# Fitting a helical minibinder to an HxlR-type protein

The target is an HxlR-type helix-turn-helix domain-containing protein from Hyphomicrobiales.

Target sequence: MFDFCSSMTEEQDGRARELIERAAAKWPLRILHVLSDAGAPLRFSRLMERVEGISQKVLTQTLRTLERDGLVIRTLYPQVPPRVEYELTPLGHDLLMQVVSLWRWIVEHLDDFDARKAVKLTAARG

The site is mostly helical and draws on two main stretches of the target, Ile20 to His33 and Leu96 to Phe113. Our binder has 87 residues.

Starting sequence: SDELLIMVIGFFLQNLLILMKFVDENKDNFSDEELEKYFEEESKPNKKEFKKEYKMIAGDKFSDEEIKKIADKVMQPSLDIIYFLLQ

All structures and outcomes here are model predictions, and experiments might tell a different story. Each candidate is made from, and compared with, the reference: the best design so far. Substitutions are always in the binder, and target residues are identified as such.

## Helix 3 and helix 1

Would we expect the D80N variant to bind less well than the start? Prediction: no, binding is comparable. This removes a charge from helix 3, but neither version settles into a reliable pose, so contacts offer no explanation. The start remains the reference.

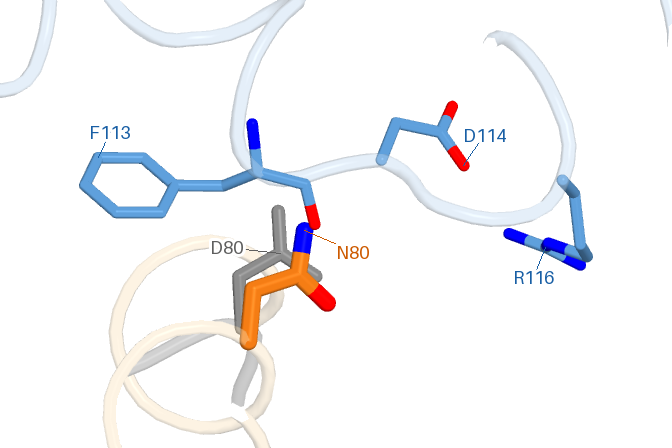
D80N near target Phe113, Asp114 and Arg116, with the old side chain gray, the new one orange and target residues blue. These views use one predicted model apiece and draw its polar contacts as dashes; the description keeps to bonds found in a majority of the models.

Would a candidate with L13K, L17I and D24E bind better or worse? Prediction: worse. Helix 1 trades one leucine for a charge, reshapes another and lengthens an acid. The pose is still uncertain, no single substitution can be blamed, and none is kept.

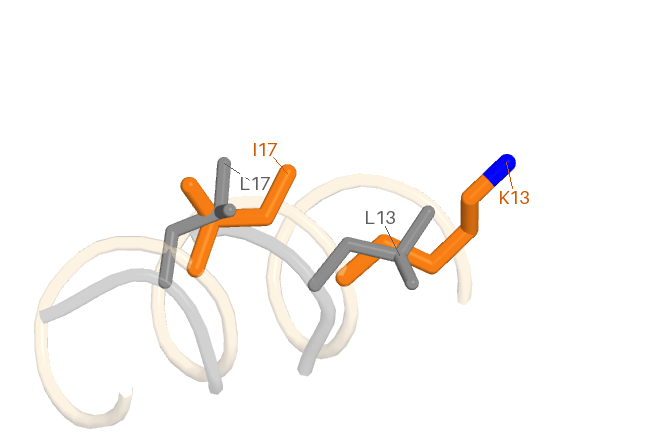
L13K and L17I, with the old binder laid onto the new pose.

Weaker or stronger: the binder with Q87K? Prediction: neither. A positive charge on the last residue, just beyond helix 3, leaves the binder's placement unresolved. Gln87 stays.

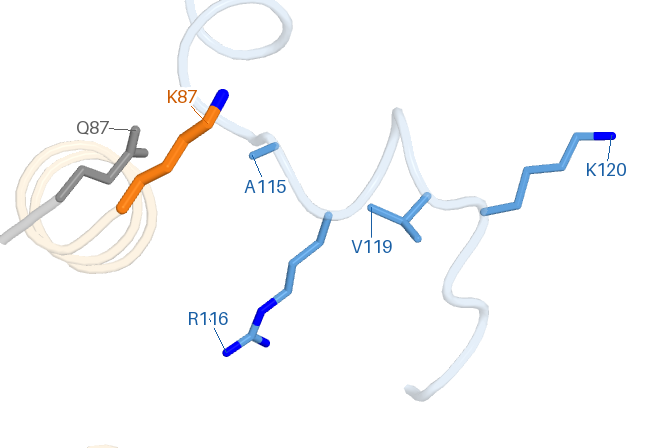
Q87K with target Ala115, Arg116, Val119 and Lys120.

If P77I were made, would binding suffer? Prediction: no, it improves. A well-defined pose appears, with Ile77 against target Trp103 and Leu110. Proline lacks the backbone NH that helices use for hydrogen bonding, so isoleucine probably steadies helix 3 as well as covering a hydrophobic patch. This becomes the reference.

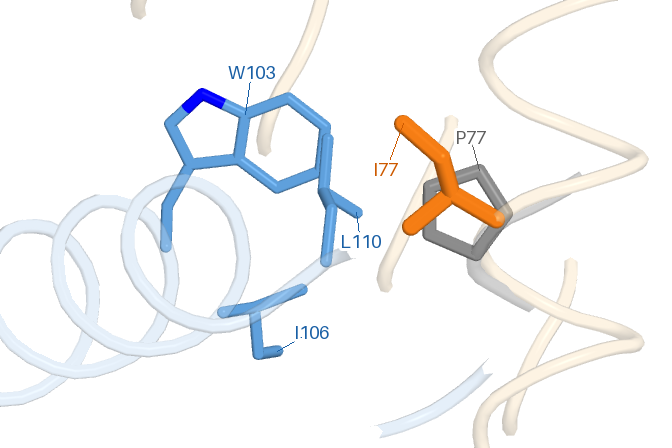
P77I with target Trp103, Ile106 and Leu110.

## Around target His33 and Phe113

What does D2E do to affinity? Prediction: nothing discernible. In the opening loop, Asp2 rests against target His33, whereas Glu2 hydrogen-bonds to it. Both acids lie near target Asp37, so any repulsion presumably persists. Asp2 stays.

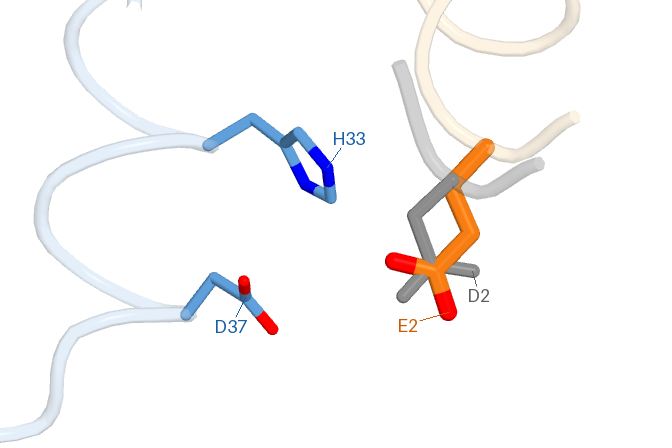
D2E with target His33 and Asp37.

Should we anticipate weaker binding with I81F? Prediction: no, better binding. Both side chains reach from helix 3 to target Ile106 and Phe113. With the partners unchanged, the larger aromatic ring may simply fill the space between them more fully. Phe81 is carried forward.

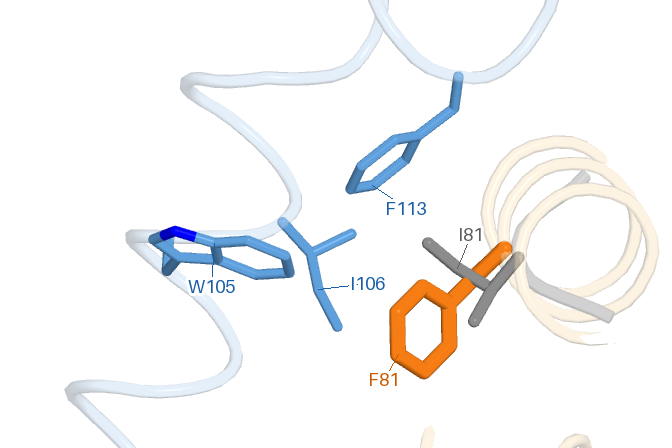
I81F with target Trp105, Ile106 and Phe113.

Does the I6S candidate bind better or worse? Prediction: far worse. On helix 1, Ile6 nestles against target Leu29, Arg30 and His33. Small, polar serine probably cannot cover that surface, and the pose becomes uncertain. Ile6 stays.

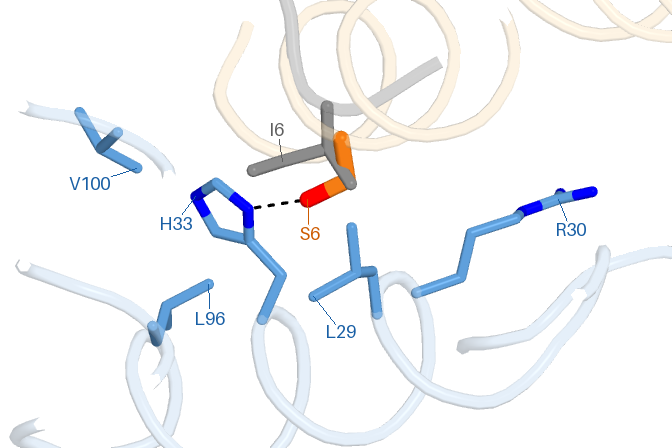
I6S with target Leu29, Arg30, His33, Leu96 and Val100.

Weaker or stronger: D32T, E49D and F84N together? Prediction: much weaker, with no dependable pose. In the reference, Asp32 on helix 2 has no lasting target contact, Glu49 forms a salt bridge with target Lys26, and Phe84 on helix 3 meets target Phe113. Shortening the acid or replacing the ring with a polar amide could each hurt. The reference stands.

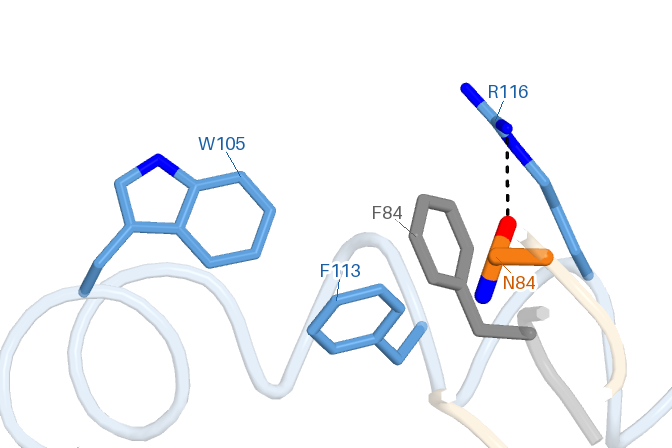
F84N with target Trp105, Phe113 and Arg116.

Would binding suffer with I6L, L17K and F84I? Prediction: yes, severely, and the pose is lost. Leu17 on helix 1 normally lies across target Ile20, Glu21 and Ala24, a partly nonpolar patch that may suit lysine poorly. But the side chains facing target Leu29 and Phe113 change shape too, so the cause is ambiguous. All three are dropped.

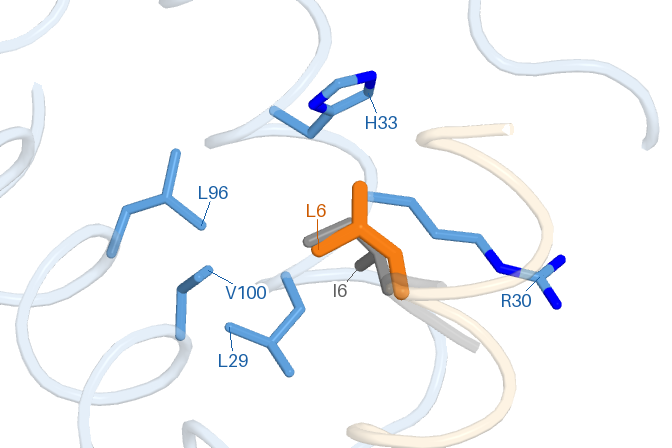
I6L with target Leu29, Arg30, His33, Leu96 and Val100.

## Target Lys26 and the neighboring surface

How does E53D affect affinity? Prediction: affinity increases. On helix 2, Glu53 leans on target Lys26 and forms salt bridges with it and target Arg30. The shorter Asp53 retains only the Lys26 bridge.

Elsewhere, binder Asp80 is no longer near the like-charged target Asp114, but Lys52 approaches target Lys26 and Tyr83 leaves target Arg116. These mixed changes do not clearly explain the gain. Asp53 joins the reference.

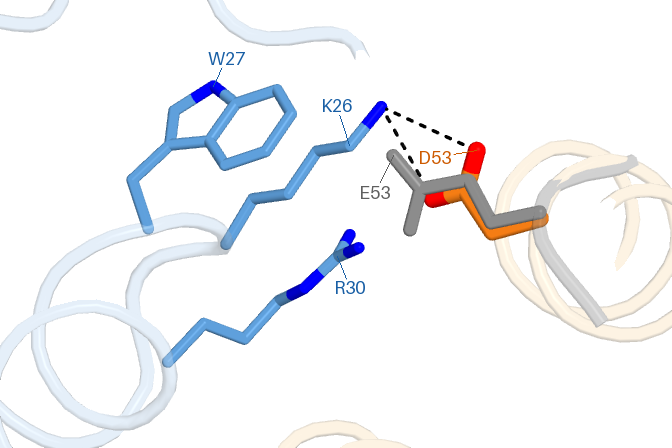
E53D with target Lys26, Trp27 and Arg30.

Would we expect I6Y to weaken binding? Prediction: yes, greatly. Tyr6 still touches target His33 but exchanges target Leu29 and Arg30 for Leu96 and Val100. Since tiny serine and bulky tyrosine both fare badly, this spot seems to need a medium-sized nonpolar side chain. Ile6 remains.

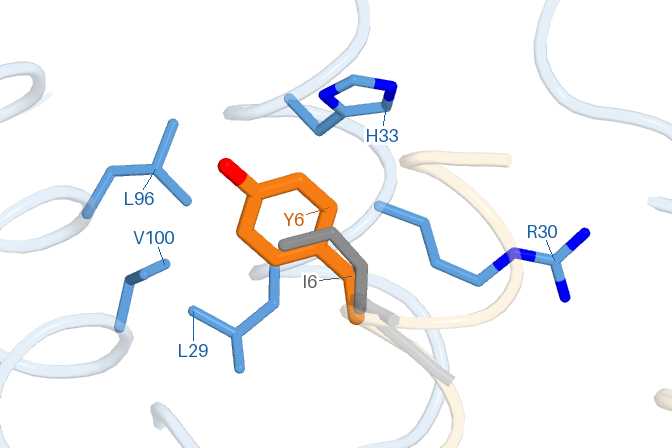
I6Y with target Leu29, Arg30, His33, Leu96 and Val100.

Is binding better or worse with G10F, F12M and L17W? Prediction: far worse, and the binder cannot be placed reliably. In the reference, Gly10 grazes target Ala24 and Leu29, Phe12 meets target Trp103 and Ile106, and Leu17 covers the patch around target Ile20. Two new rings may crowd helix 1 off the surface, though losing the Phe12 ring could also matter. None is kept.

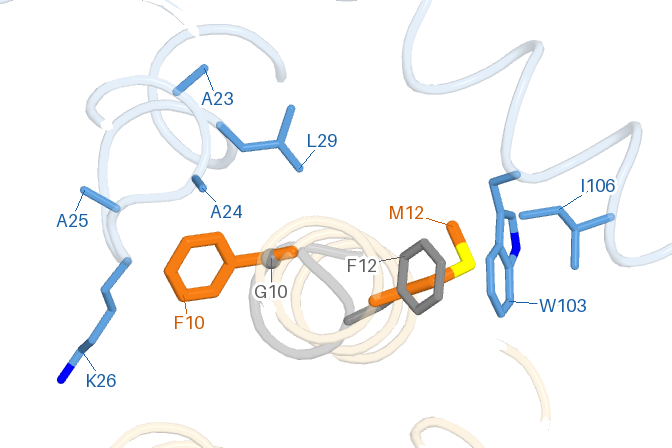
G10F and F12M with target Ala23, Ala24, Ala25, Lys26, Leu29, Trp103 and Ile106.

Weaker or stronger: the binder with E3R, E49T and I77K? Prediction: much weaker, without a settled pose. Arginine replaces an acid that brushes target Arg30 and His33, threonine cannot form the salt bridge to target Lys26, and lysine puts a charge where Ile77 meets target Trp103 and Leu110. Any of these could contribute, and the reference is unchanged.

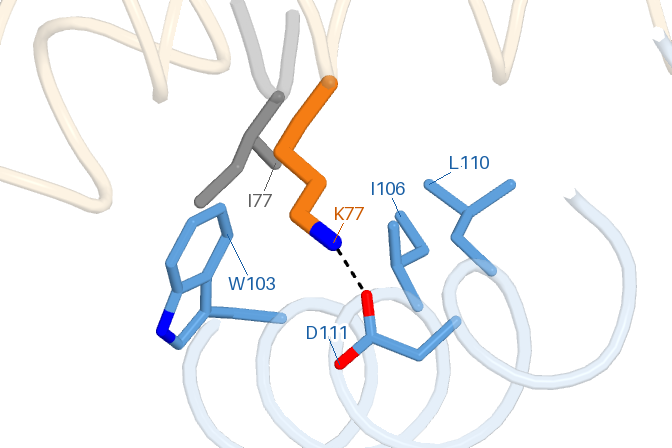
I77K with target Trp103, Ile106, Leu110 and Asp111.

If D24M were made, would binding suffer? Prediction: no, it holds steady. Asp24 on helix 1 forms a salt bridge with target Arg17, while Met24 only skims target Asp13 and Arg17. That peripheral bridge appears dispensable, but with no gain, Asp24 stays.

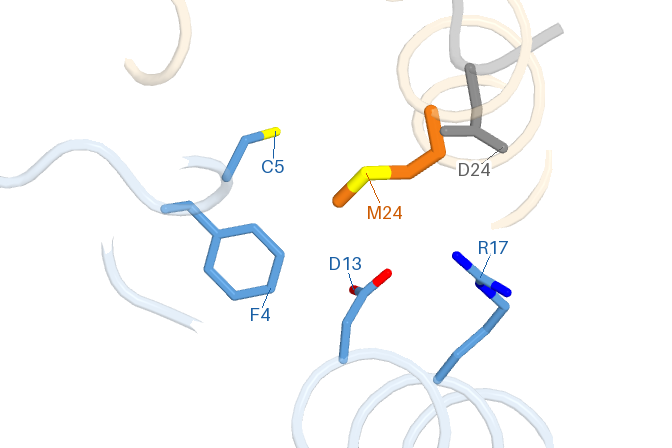
D24M with target Phe4, Cys5, Asp13 and Arg17.

What is the effect of D53K on affinity? Prediction: it falls sharply. The salt bridge to target Lys26 gives way to a positive charge beside target Lys26 and Arg30, and binder Glu49 loses its packing against that lysine. Repulsion is the likely cause, so Asp53 is retained.

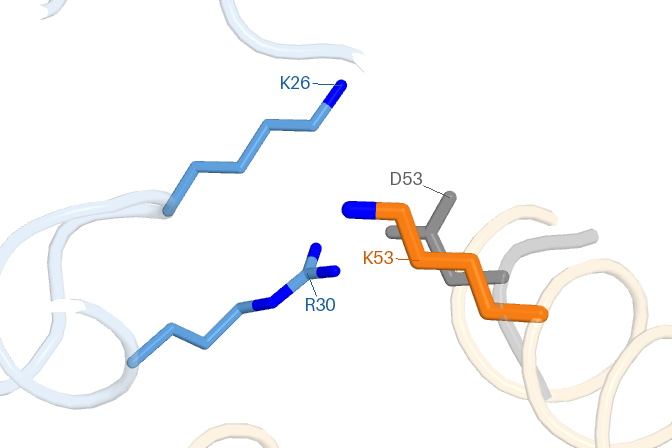
D53K with target Lys26 and Arg30.

## Helix 1 and the edges of the site

Should we anticipate weaker binding from L13K? Prediction: yes, far weaker. Leu13 sits on target Ala23 and Ala24, whose methyl groups offer nothing to balance a charge, which may explain why the variant has no convincing pose. The earlier loss with L13K among three substitutions fits this reading. Leu13 stays.

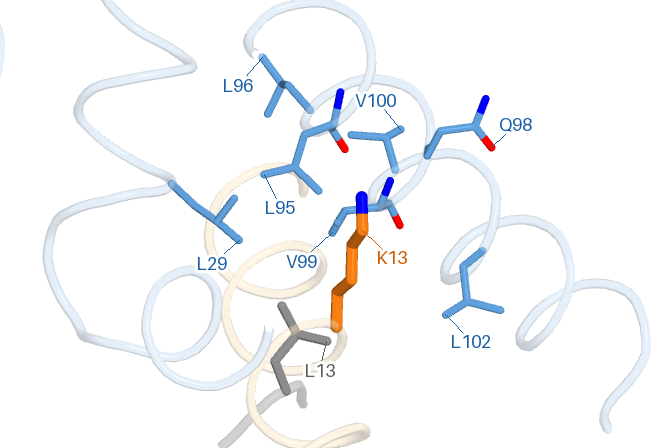
The L13K variant laid onto the earlier design's pose, with target Leu29, Leu95, Leu96, Gln98, Val99, Val100 and Leu102.

Would E3I, L5E and F84L together bind better or worse? Prediction: better. Ile3 lies against target Arg30 and His33, which Glu3 hardly reaches. Leu5 only grazes target Trp103, whereas Glu5 rests on it and forms a salt bridge with target Arg104.

On helix 3, Leu84 keeps the contact with target Phe113 but gives up target Trp105, and binder Phe81 loses touch with Phe113. The helix 1 gains may outweigh these losses, although no substitution is tested alone. All three are carried forward.

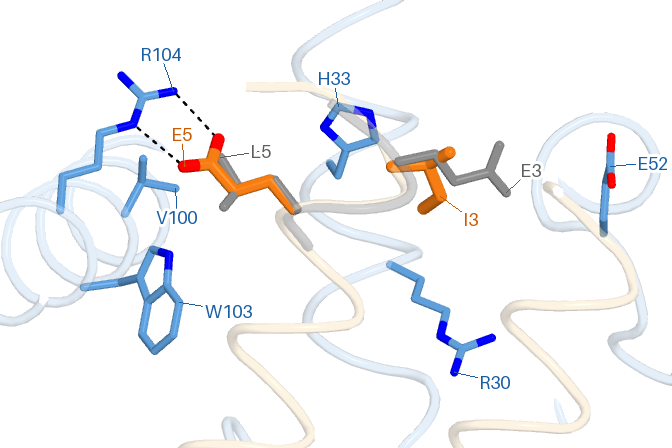
E3I and L5E with target Arg30, His33, Glu52, Val100, Trp103 and Arg104.

## The whole interface

That last candidate is the best overall. It combines E3I, L5E, E53D, P77I, I81F and F84L, and is predicted to bind far better than the start, with a confidently modelled interface.

Final sequence: SDILEIMVIGFFLQNLLILMKFVDENKDNFSDEELEKYFEEESKPNKKEFKKDYKMIAGDKFSDEEIKKIADKVMQISLDFIYLLLQ

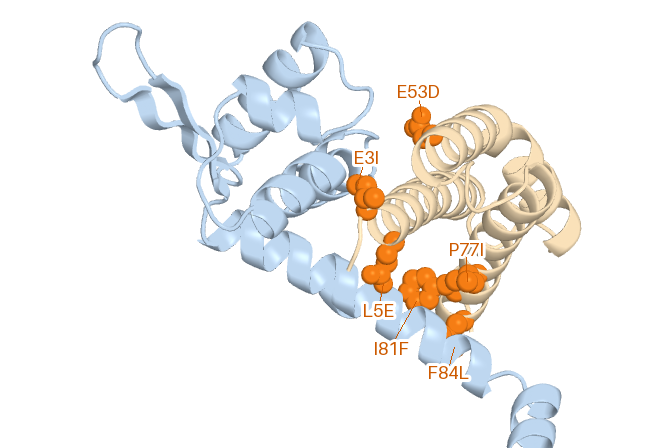
The final complex, with the target pale blue, the binder pale orange and side chains that differ from the start as orange spheres.

The predictions favor a closely fitted hydrophobic face on helix 1: Ile6 against target Leu29, Arg30 and His33, Leu13 and Leu17 around target Ala24, and Val8, Ile9 and Phe12 on target Trp103. Helix 3 extends that face, with isoleucine favored at 77, phenylalanine at 81 and a nonpolar residue at 84 facing target Phe113. Among these, single substitutions support the choices at 6, 13, 77 and 81, while the rest rely on modelled contacts or combined changes.

Around this core, the predictions favor acids facing the target's bases. In the final model, Asp53 pairs with both target Lys26 and Arg30, Glu49 with target Lys26, and Glu5 with target Arg104. They argue against lysine at 13 or 53 and against a small polar or bulky aromatic residue at 6. More tentatively, they also disfavor large rings at 10 and 17, positive charge at 17 or 77, and a polar side chain at 84.